The starting design is a nanobody modelled against the putative N-acetyltransferase YjaB from Rhodobacterales, with all three complementarity-determining regions (CDRs) touching the target.

Target sequence: MSTASSQDVPDAAMVLRPAQPTDAGAMGNILYRFQQDTPWMPKLYAEVEMIAFCGVMIDRGWVTVAVQTGQATHKAQVAGFLARDNDEICSLYLAAEARGQGLGHKLVEAAKAASPNLWLRVFEANTAAHRFYQRTGFVETQRRNGADIEEGLSVLRMGWRQAQSCEQAA

Starting nanobody: QLQLVESGGGLVQAGGSMRLSCAASGTESIDFMGWHRQAPGKQRELVAKILLGTPSYDDSVKGRFTISRDNTKNTVYLQMNSLKVEDTAVYYCAAANIFRPPTVYWGQGTQVTVSS

The predicted pose of the binder on its target:
Amino acid sequence: MSTASSQDVPDAAMVLRPAQPTDAGAMGNILYRFQQDTPWMPKLYAEVEMIAFCGVMIDRGWVTVAVQTGQATHKAQVAGFLARDNDEICSLYLAAEARGQGLGHKLVEAAKAASPNLWLRVFEANTAAHRFYQRTGFVETQRRNGADIEEGLSVLRMGWRQAQSCEQAA
Amino acid sequence: QLQLVESGGGLVQAGGSMRLSCAASGTESIDFMGWHRQAPGKQRELVAKILLGTPSYDDSVKGRFTISRDNTKNTVYLQMNSLKVEDTAVYYCAAANIFRPPTVYWGQGTQVTVSS
């Protein structure tokens, strides 16, 4: 019953685990602060609504949290999370103070370990997220997935699949 | 994909009424539907929303506007009564799935002009 600690988790720095109901407050705060601090993002939800959304995602079993031990307090705090419904990454968010530490990459790698195929949607205008997912091995898969018809909207689809030899004719 | 089509805008005199409609089509589940407006030179602002079946309103329109949703369709309505010149704006329908924030789909917008 060891965690994924063999992946060189720094001593007392960061652990990935399934979310618990008591994580909903911290997760909702991360979402709310992102909404409030991101100029292009419309302000649609109050913080209590964000917390309720996170509770639903936790209840469905979708959420992995990244927990960091506080430097001054040694208290564990949720620093980010990824929500996944089977092969779909529904959301990925980090607390502002936790960025620049590779947590997003670690959360995505955990999702890759749990599913042989992943896909997600990202707004075309969100070039930072697009670059992040490209760096983590996702590629644009718009109309190429067959049943998923791109209707000319500003939303891109990106996909990843487990590394395999190139069986596909290029 | 989700497409939103607004209708019902136009010119109306102050004190009048107007009803906007927004039909959503596509395979996405929708947990949020709402109306935003944007006056010239202003930021787009939320006017009214239905989130998980619960309506709520910006203070500037409470008592005058009513948002509702057709139970059998993915169609949301905005009934605007006692219209004022300051309600003049392009009105946008918005829809979202709560499990993919901050993903929001927008309609093309419909002009509402309130003349005195």

Residues are numbered sequentially along each chain, not by an antibody scheme. In CDR1, Glu28 forms a salt bridge with target Arg121, and Phe32 rests on target Tyr45. In CDR2, Lys49 pairs with target Glu49, beside the nonpolar contacts of Leu51 and Leu52. CDR3 contributes Ile98, Phe99, Arg100 and Pro102. All structures and binding effects described here are computed predictions rather than measurements. Each mutant is built from and compared with the best design so far, called the reference.

Changing lysine 49 and leucine 52 both to arginine weakens the modelled interaction. Lys49 normally hydrogen-bonds to the backbone of target Leu44 as well as pairing with target Glu49, while Leu52 lies against target Phe53. Arginine keeps the charge at 49 but is bulkier, and it brings charge to a nonpolar contact at 52. The mutant cannot be placed reliably, so either could be responsible.

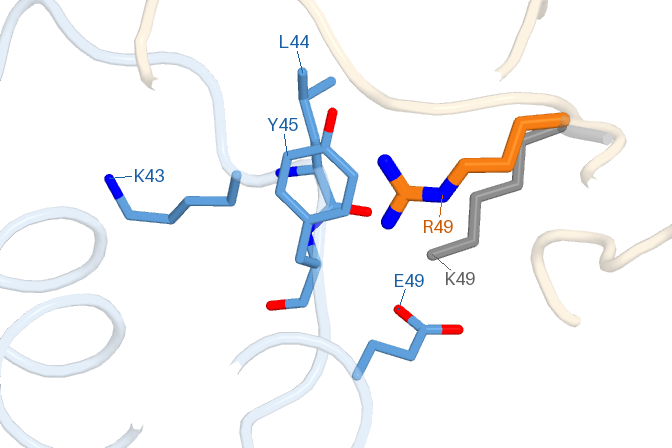
Lysine 49 to arginine, overlaid on the reference pose, with the old side chain gray, the new one orange and target residues, including Leu44 and Glu49, blue. The close-ups each come from a single predicted structure, whose polar contacts are dashed; a bond that most other predictions lack is treated as absent in the text.

With glutamate 28 to leucine and tyrosine 105 to arginine, the modelled interaction also gets weaker. No dependable pose emerges, but leucine cannot keep the salt bridge to target Arg121. Tyr105 has no steady contact to lose, although an added positive charge could carry its own cost.

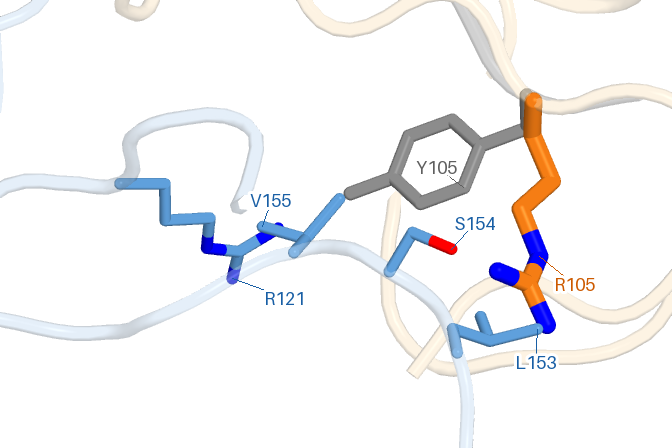
Tyrosine 105 to arginine, overlaid on the reference pose, with target Arg121, Leu153 and Val155.

Leucine 51 to histidine, paired with tyrosine 105 to aspartate, gives a weaker predicted interaction. Leu51 sits against target Tyr45, Glu49 and Phe53, where the more polar histidine may suit the aromatic rings less well. The mutant's own contacts are uncertain.

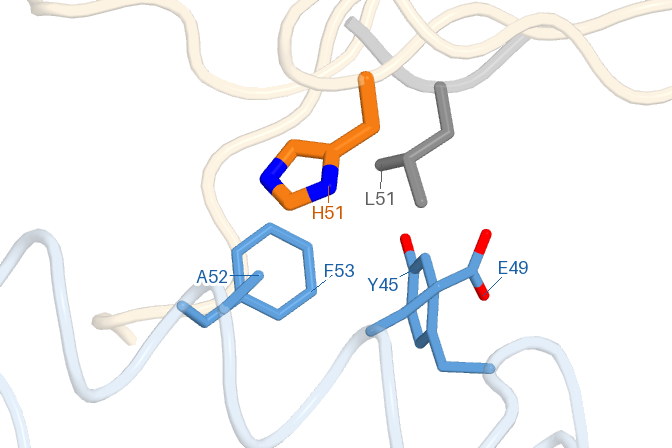
Leucine 51 to histidine, with target Tyr45, Glu49 and Phe53.

Mutating arginine 100 to glycine and threonine 103 to isoleucine strengthens the modelled interaction, and this mutant becomes the reference. Glycine gives up a salt bridge to target Glu88 and most contact with target Cys90, but removes a positive charge near target Arg121. Where threonine only grazed target Phe123, isoleucine nestles against both that ring and target Val155. The gain may reflect better nonpolar packing, less repulsion, or both.

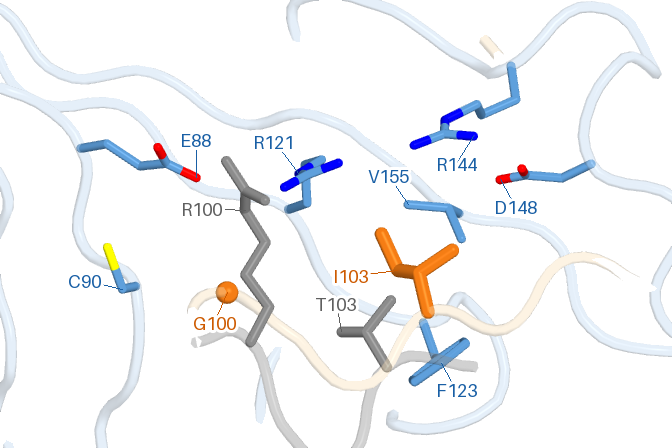
Arginine 100 to glycine and threonine 103 to isoleucine, with target Glu88, Arg121, Phe123 and Val155.

Isoleucine 98 to leucine with proline 101 to tryptophan leaves the modelled interaction about the same, and neither is kept. Leu98 preserves the contacts with target Tyr45 and Phe53. Trp101 trades proline's contact with target Arg121 for target Leu31, Met41, Tyr45, Met50 and Tyr93. The contacts do not explain why this broader packing brings no benefit.

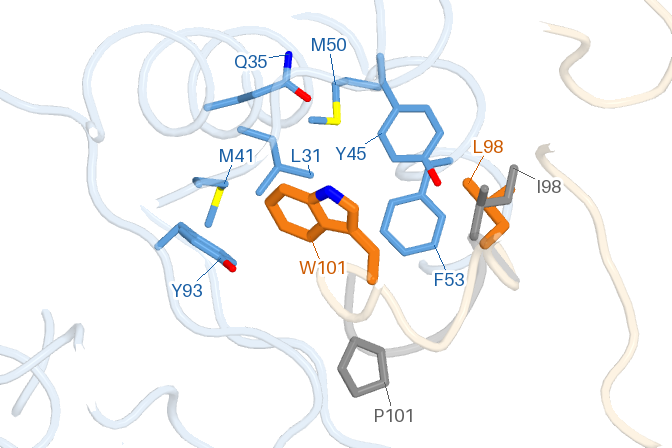
Proline 101 to tryptophan and isoleucine 98 to leucine, with the reference overlaid on the new pose near target Tyr45, Phe53 and Tyr93.

When lysine 49 goes to phenylalanine and phenylalanine 99 to isoleucine, the modelled interaction gets much weaker. The pose is unresolved, but phenylalanine can make neither of lysine's polar bonds. Isoleucine probably also covers less of target Phe53, Val56, Met57, Arg60 and Trp62 than Phe99 does.

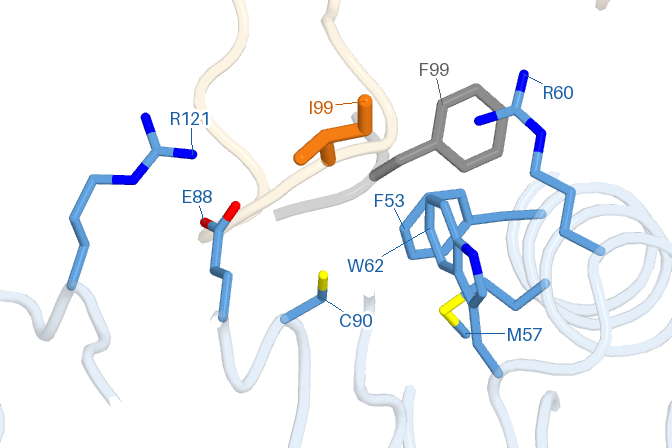
Phenylalanine 99 to isoleucine, with target Phe53, Met57, Arg60 and Trp62.

Glutamate 28 to aspartate plus proline 101 to methionine weakens the predicted interaction. Both original residues touch target Arg121. The shorter acid may not reach it, and losing proline may loosen CDR3, though there is no trustworthy pose to check either idea.

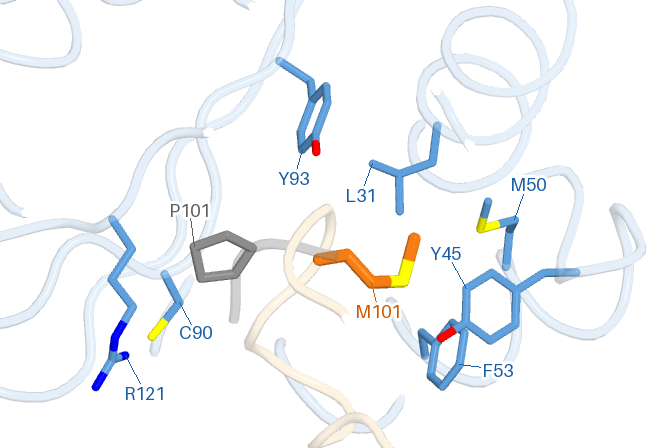
Proline 101 to methionine, with target Tyr45, Tyr93 and Arg121.

The mutant carrying aspartate 31 to asparagine and proline 102 to alanine has a stronger modelled interaction and becomes the reference. Position 31 makes no steady contact before or after. Ala102 keeps target Met41 and exchanges target Phe123 for Trp40, while binder Trp106 gains a contact with target Pro42. A freer loop may settle better, but removing the charge at 31 could also contribute.

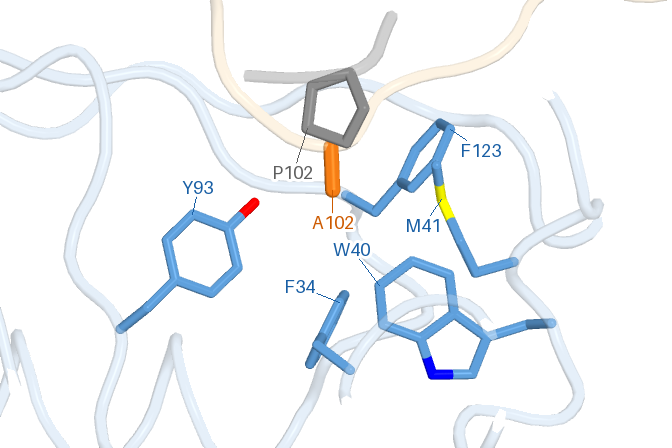
Proline 102 to alanine, with target Trp40, Met41 and Phe123.

Lysine 49 to asparagine, together with isoleucine 103 to valine, makes the modelled interaction far weaker. Asparagine is too short and too neutral to be a likely substitute in the pairing with target Glu49, and valine offers less surface to target Phe123 and Val155. Both explanations are inferences, since the mutant's placement is uncertain.

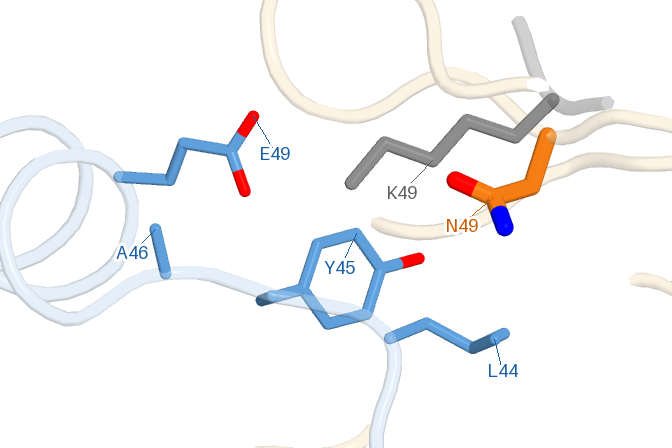
Lysine 49 to asparagine, with target Leu44 and Glu49.

Combining leucine 51 to tyrosine with tyrosine 105 to glycine greatly weakens the predicted interaction and leaves no reliable pose. A large ring may crowd target Tyr45 and Glu49, where leucine fits. Tyr105 still lacks a steady target contact, but glycine there could destabilize the loop.

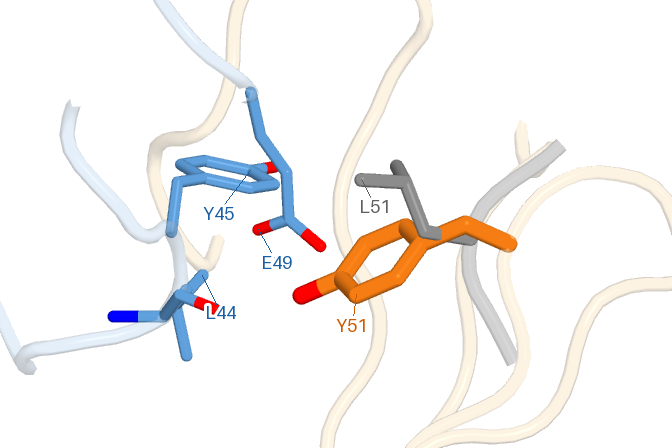
Leucine 51 to tyrosine, overlaid on the reference pose, with target Leu44, Tyr45 and Glu49.

After phenylalanine 32 to leucine and lysine 49 to glutamate, the modelled interaction is much weaker. The new contacts cannot be assigned, but the charge reversal would set an acid against target Glu49. Leucine may also cover target Leu44 and Tyr45 less fully than the Phe32 ring.

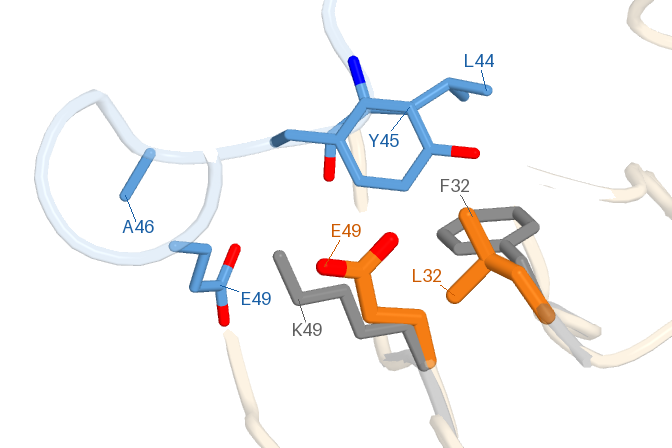
Lysine 49 to glutamate and phenylalanine 32 to leucine, overlaid on the reference pose, with target Leu44, Tyr45 and Glu49.

Proline 101 to aspartate and alanine 102 to glutamate together weaken the modelled interaction. Asp101 only brushes target Arg121, against which proline rested. Glu102 gains a hydrogen bond to target Tyr93 but loses alanine's packing with target Trp40 and Met41. That bond apparently does not repay the lost packing and the cost of drawing two acids away from water.

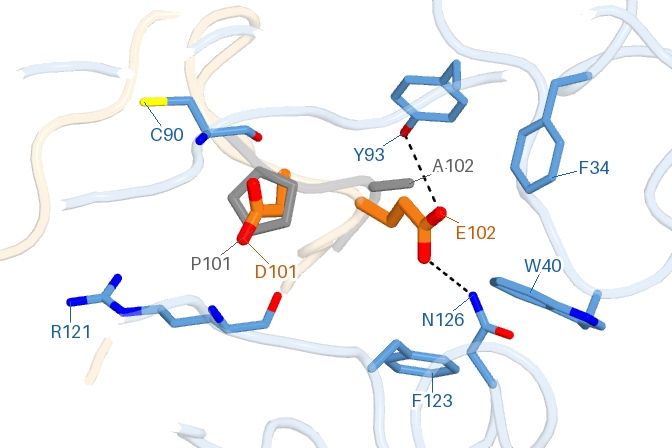
Alanine 102 to glutamate and proline 101 to aspartate, with target Trp40, Tyr93 and Arg121.

For isoleucine 98 to valine with phenylalanine 99 to alanine, the predicted interaction is far weaker. In the reference, Ile98 touches target Tyr45 and Phe53, and Phe99 touches target Phe53, Val56 and Trp62. Shortening both probably leaves this hydrophobic surface underfilled, although the resulting pose is uncertain.

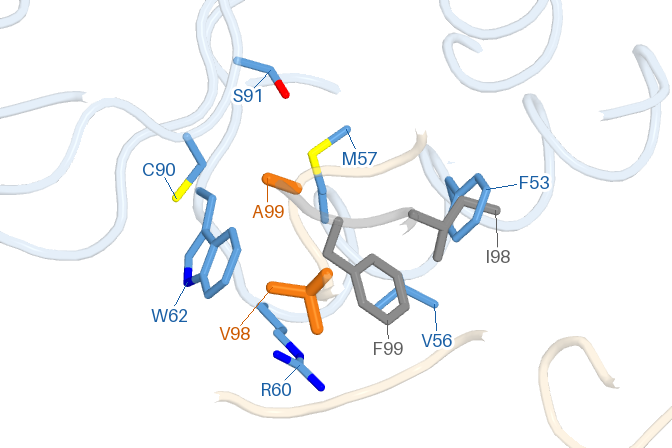
Phenylalanine 99 to alanine and isoleucine 98 to valine, with target Phe53, Val56 and Trp62.

Changing phenylalanine 99 to glutamine and valine 104 to aspartate sharply weakens the modelled interaction. Polar groups replace the ring beside target Phe53 and Trp62 and the valine on target Pro42. Neither seems suited to those nonpolar partners, and no clear binding arrangement is predicted.

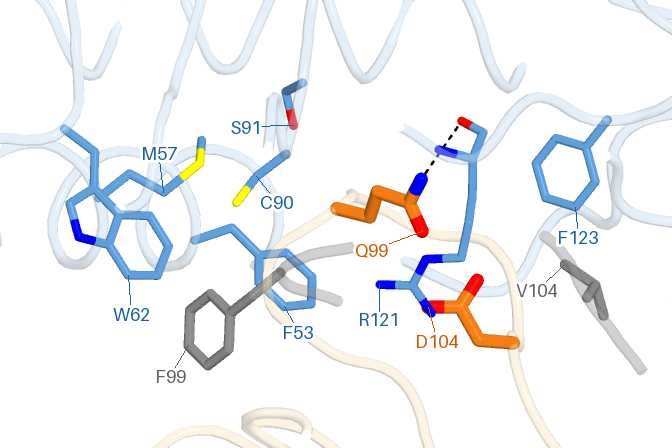
Phenylalanine 99 to glutamine and valine 104 to aspartate, with target Phe53, Trp62 and Phe123.

Phenylalanine 99 to methionine with isoleucine 103 to valine likewise yields a much weaker modelled interaction, without a settled pose. Both replacements remain hydrophobic, which suggests that size or shape matters too, whether around target Phe53 and Trp62 or at target Phe123 and Val155.

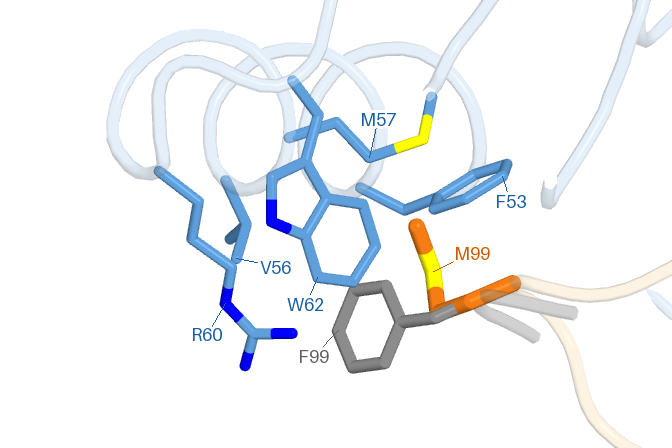
Phenylalanine 99 to methionine, overlaid on the reference pose, with target Phe53, Val56 and Trp62.

With glycine 100 to methionine and isoleucine 103 to leucine, the modelled interaction is essentially unchanged, so the reference stays. Met100 reaches target Cys90 and Arg121, and Leu103 retains target Phe123 and Val155. The binder's Phe99 backbone gains a hydrogen bond to target Ser91, and its Pro101 moves from target Arg121 to Met41 and Tyr45. These rearrangements bring no evident net advantage.

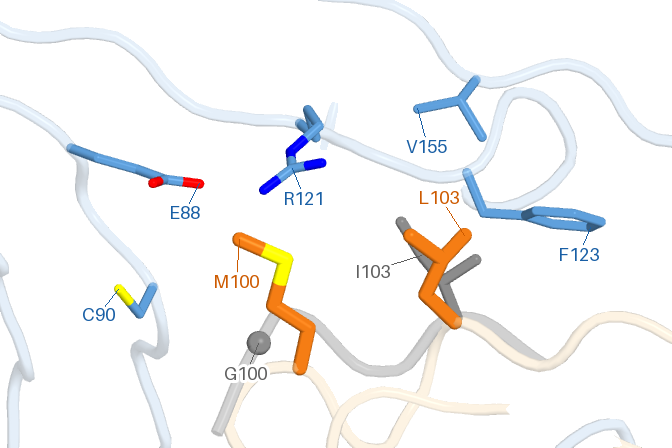
Isoleucine 103 to leucine and glycine 100 to methionine, with target Cys90, Arg121, Phe123 and Val155.

Glycine 100 to arginine with isoleucine 103 to leucine makes the modelled interaction much stronger, and this mutant becomes the reference. Where glycine scarcely reached target Cys90, Arg100 lies against it and forms salt bridges with target Asp85 and Glu88, despite the nearby positive charge of target Arg121. The pose shifts: Leu103 now meets target Arg121, Pro101 leaves that residue for target Ser91, and Ile98 gains a backbone hydrogen bond to target Tyr45 and contact with target Glu49. The preceding mutant differs only in having methionine at 100, so arginine accounts for the advantage in this background. Arginine was also present at the start, but without the Asp85 bridge, which suggests that the altered loop positions it better.

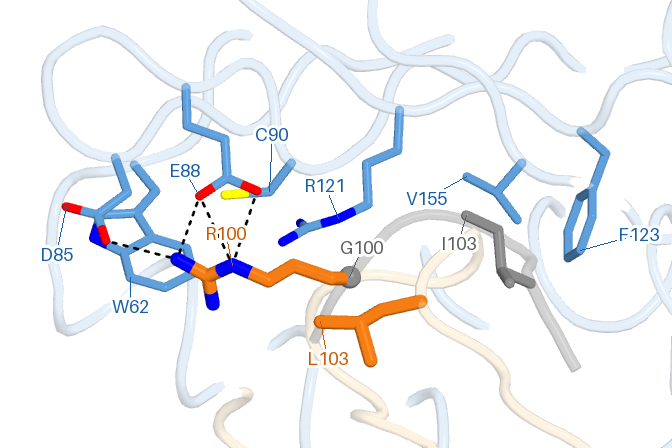
Glycine 100 to arginine and isoleucine 103 to leucine, with target Asp85, Glu88, Cys90 and Arg121.

This mutant is the best design overall, with a far stronger predicted interaction than the start. Its net mutations are aspartate 31 to asparagine, proline 102 to alanine and threonine 103 to leucine.

Final nanobody: QLQLVESGGGLVQAGGSMRLSCAASGTESINFMGWHRQAPGKQRELVAKILLGTPSYDDSVKGRFTISRDNTKNTVYLQMNSLKVEDTAVYYCAAANIFRPALVYWGQGTQVTVSS

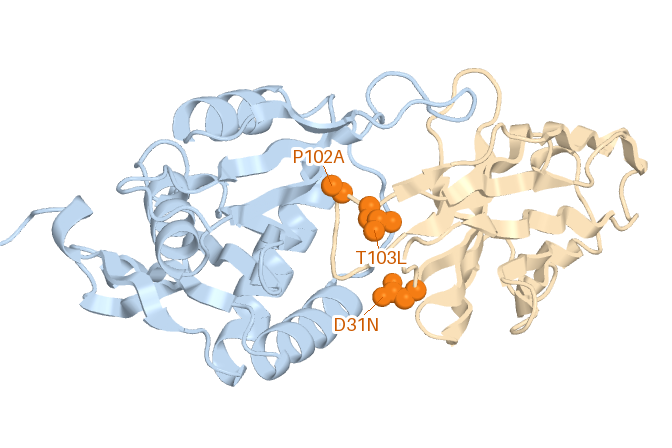
The final complex, with the target pale blue, the binder pale orange and side chains that differ from the start as orange spheres.

The predictions favor a binder that covers the target's hydrophobic surface around Tyr45, Phe53 and Trp62 and meets the neighboring acids with positive charges. The nonpolar core consists of binder Phe32, Leu51, Leu52, Ile98 and an aromatic Phe99, with leucine apparently tolerated at 98. Lys49 serves target Glu49 and the Leu44 backbone, while Arg100 serves target Asp85 and Glu88, faring best in a loop with a small Ala102 and a hydrophobic Leu103. Glu28 supplies the opposite charge for target Arg121. Because the mutations come in pairs, most individual effects remain inferred, but the predictions disfavor replacing Lys49 or Phe99, putting polar rings at 51, shrinking 103 to valine, and adding acids to the CDR3 stretch from 101 to 105.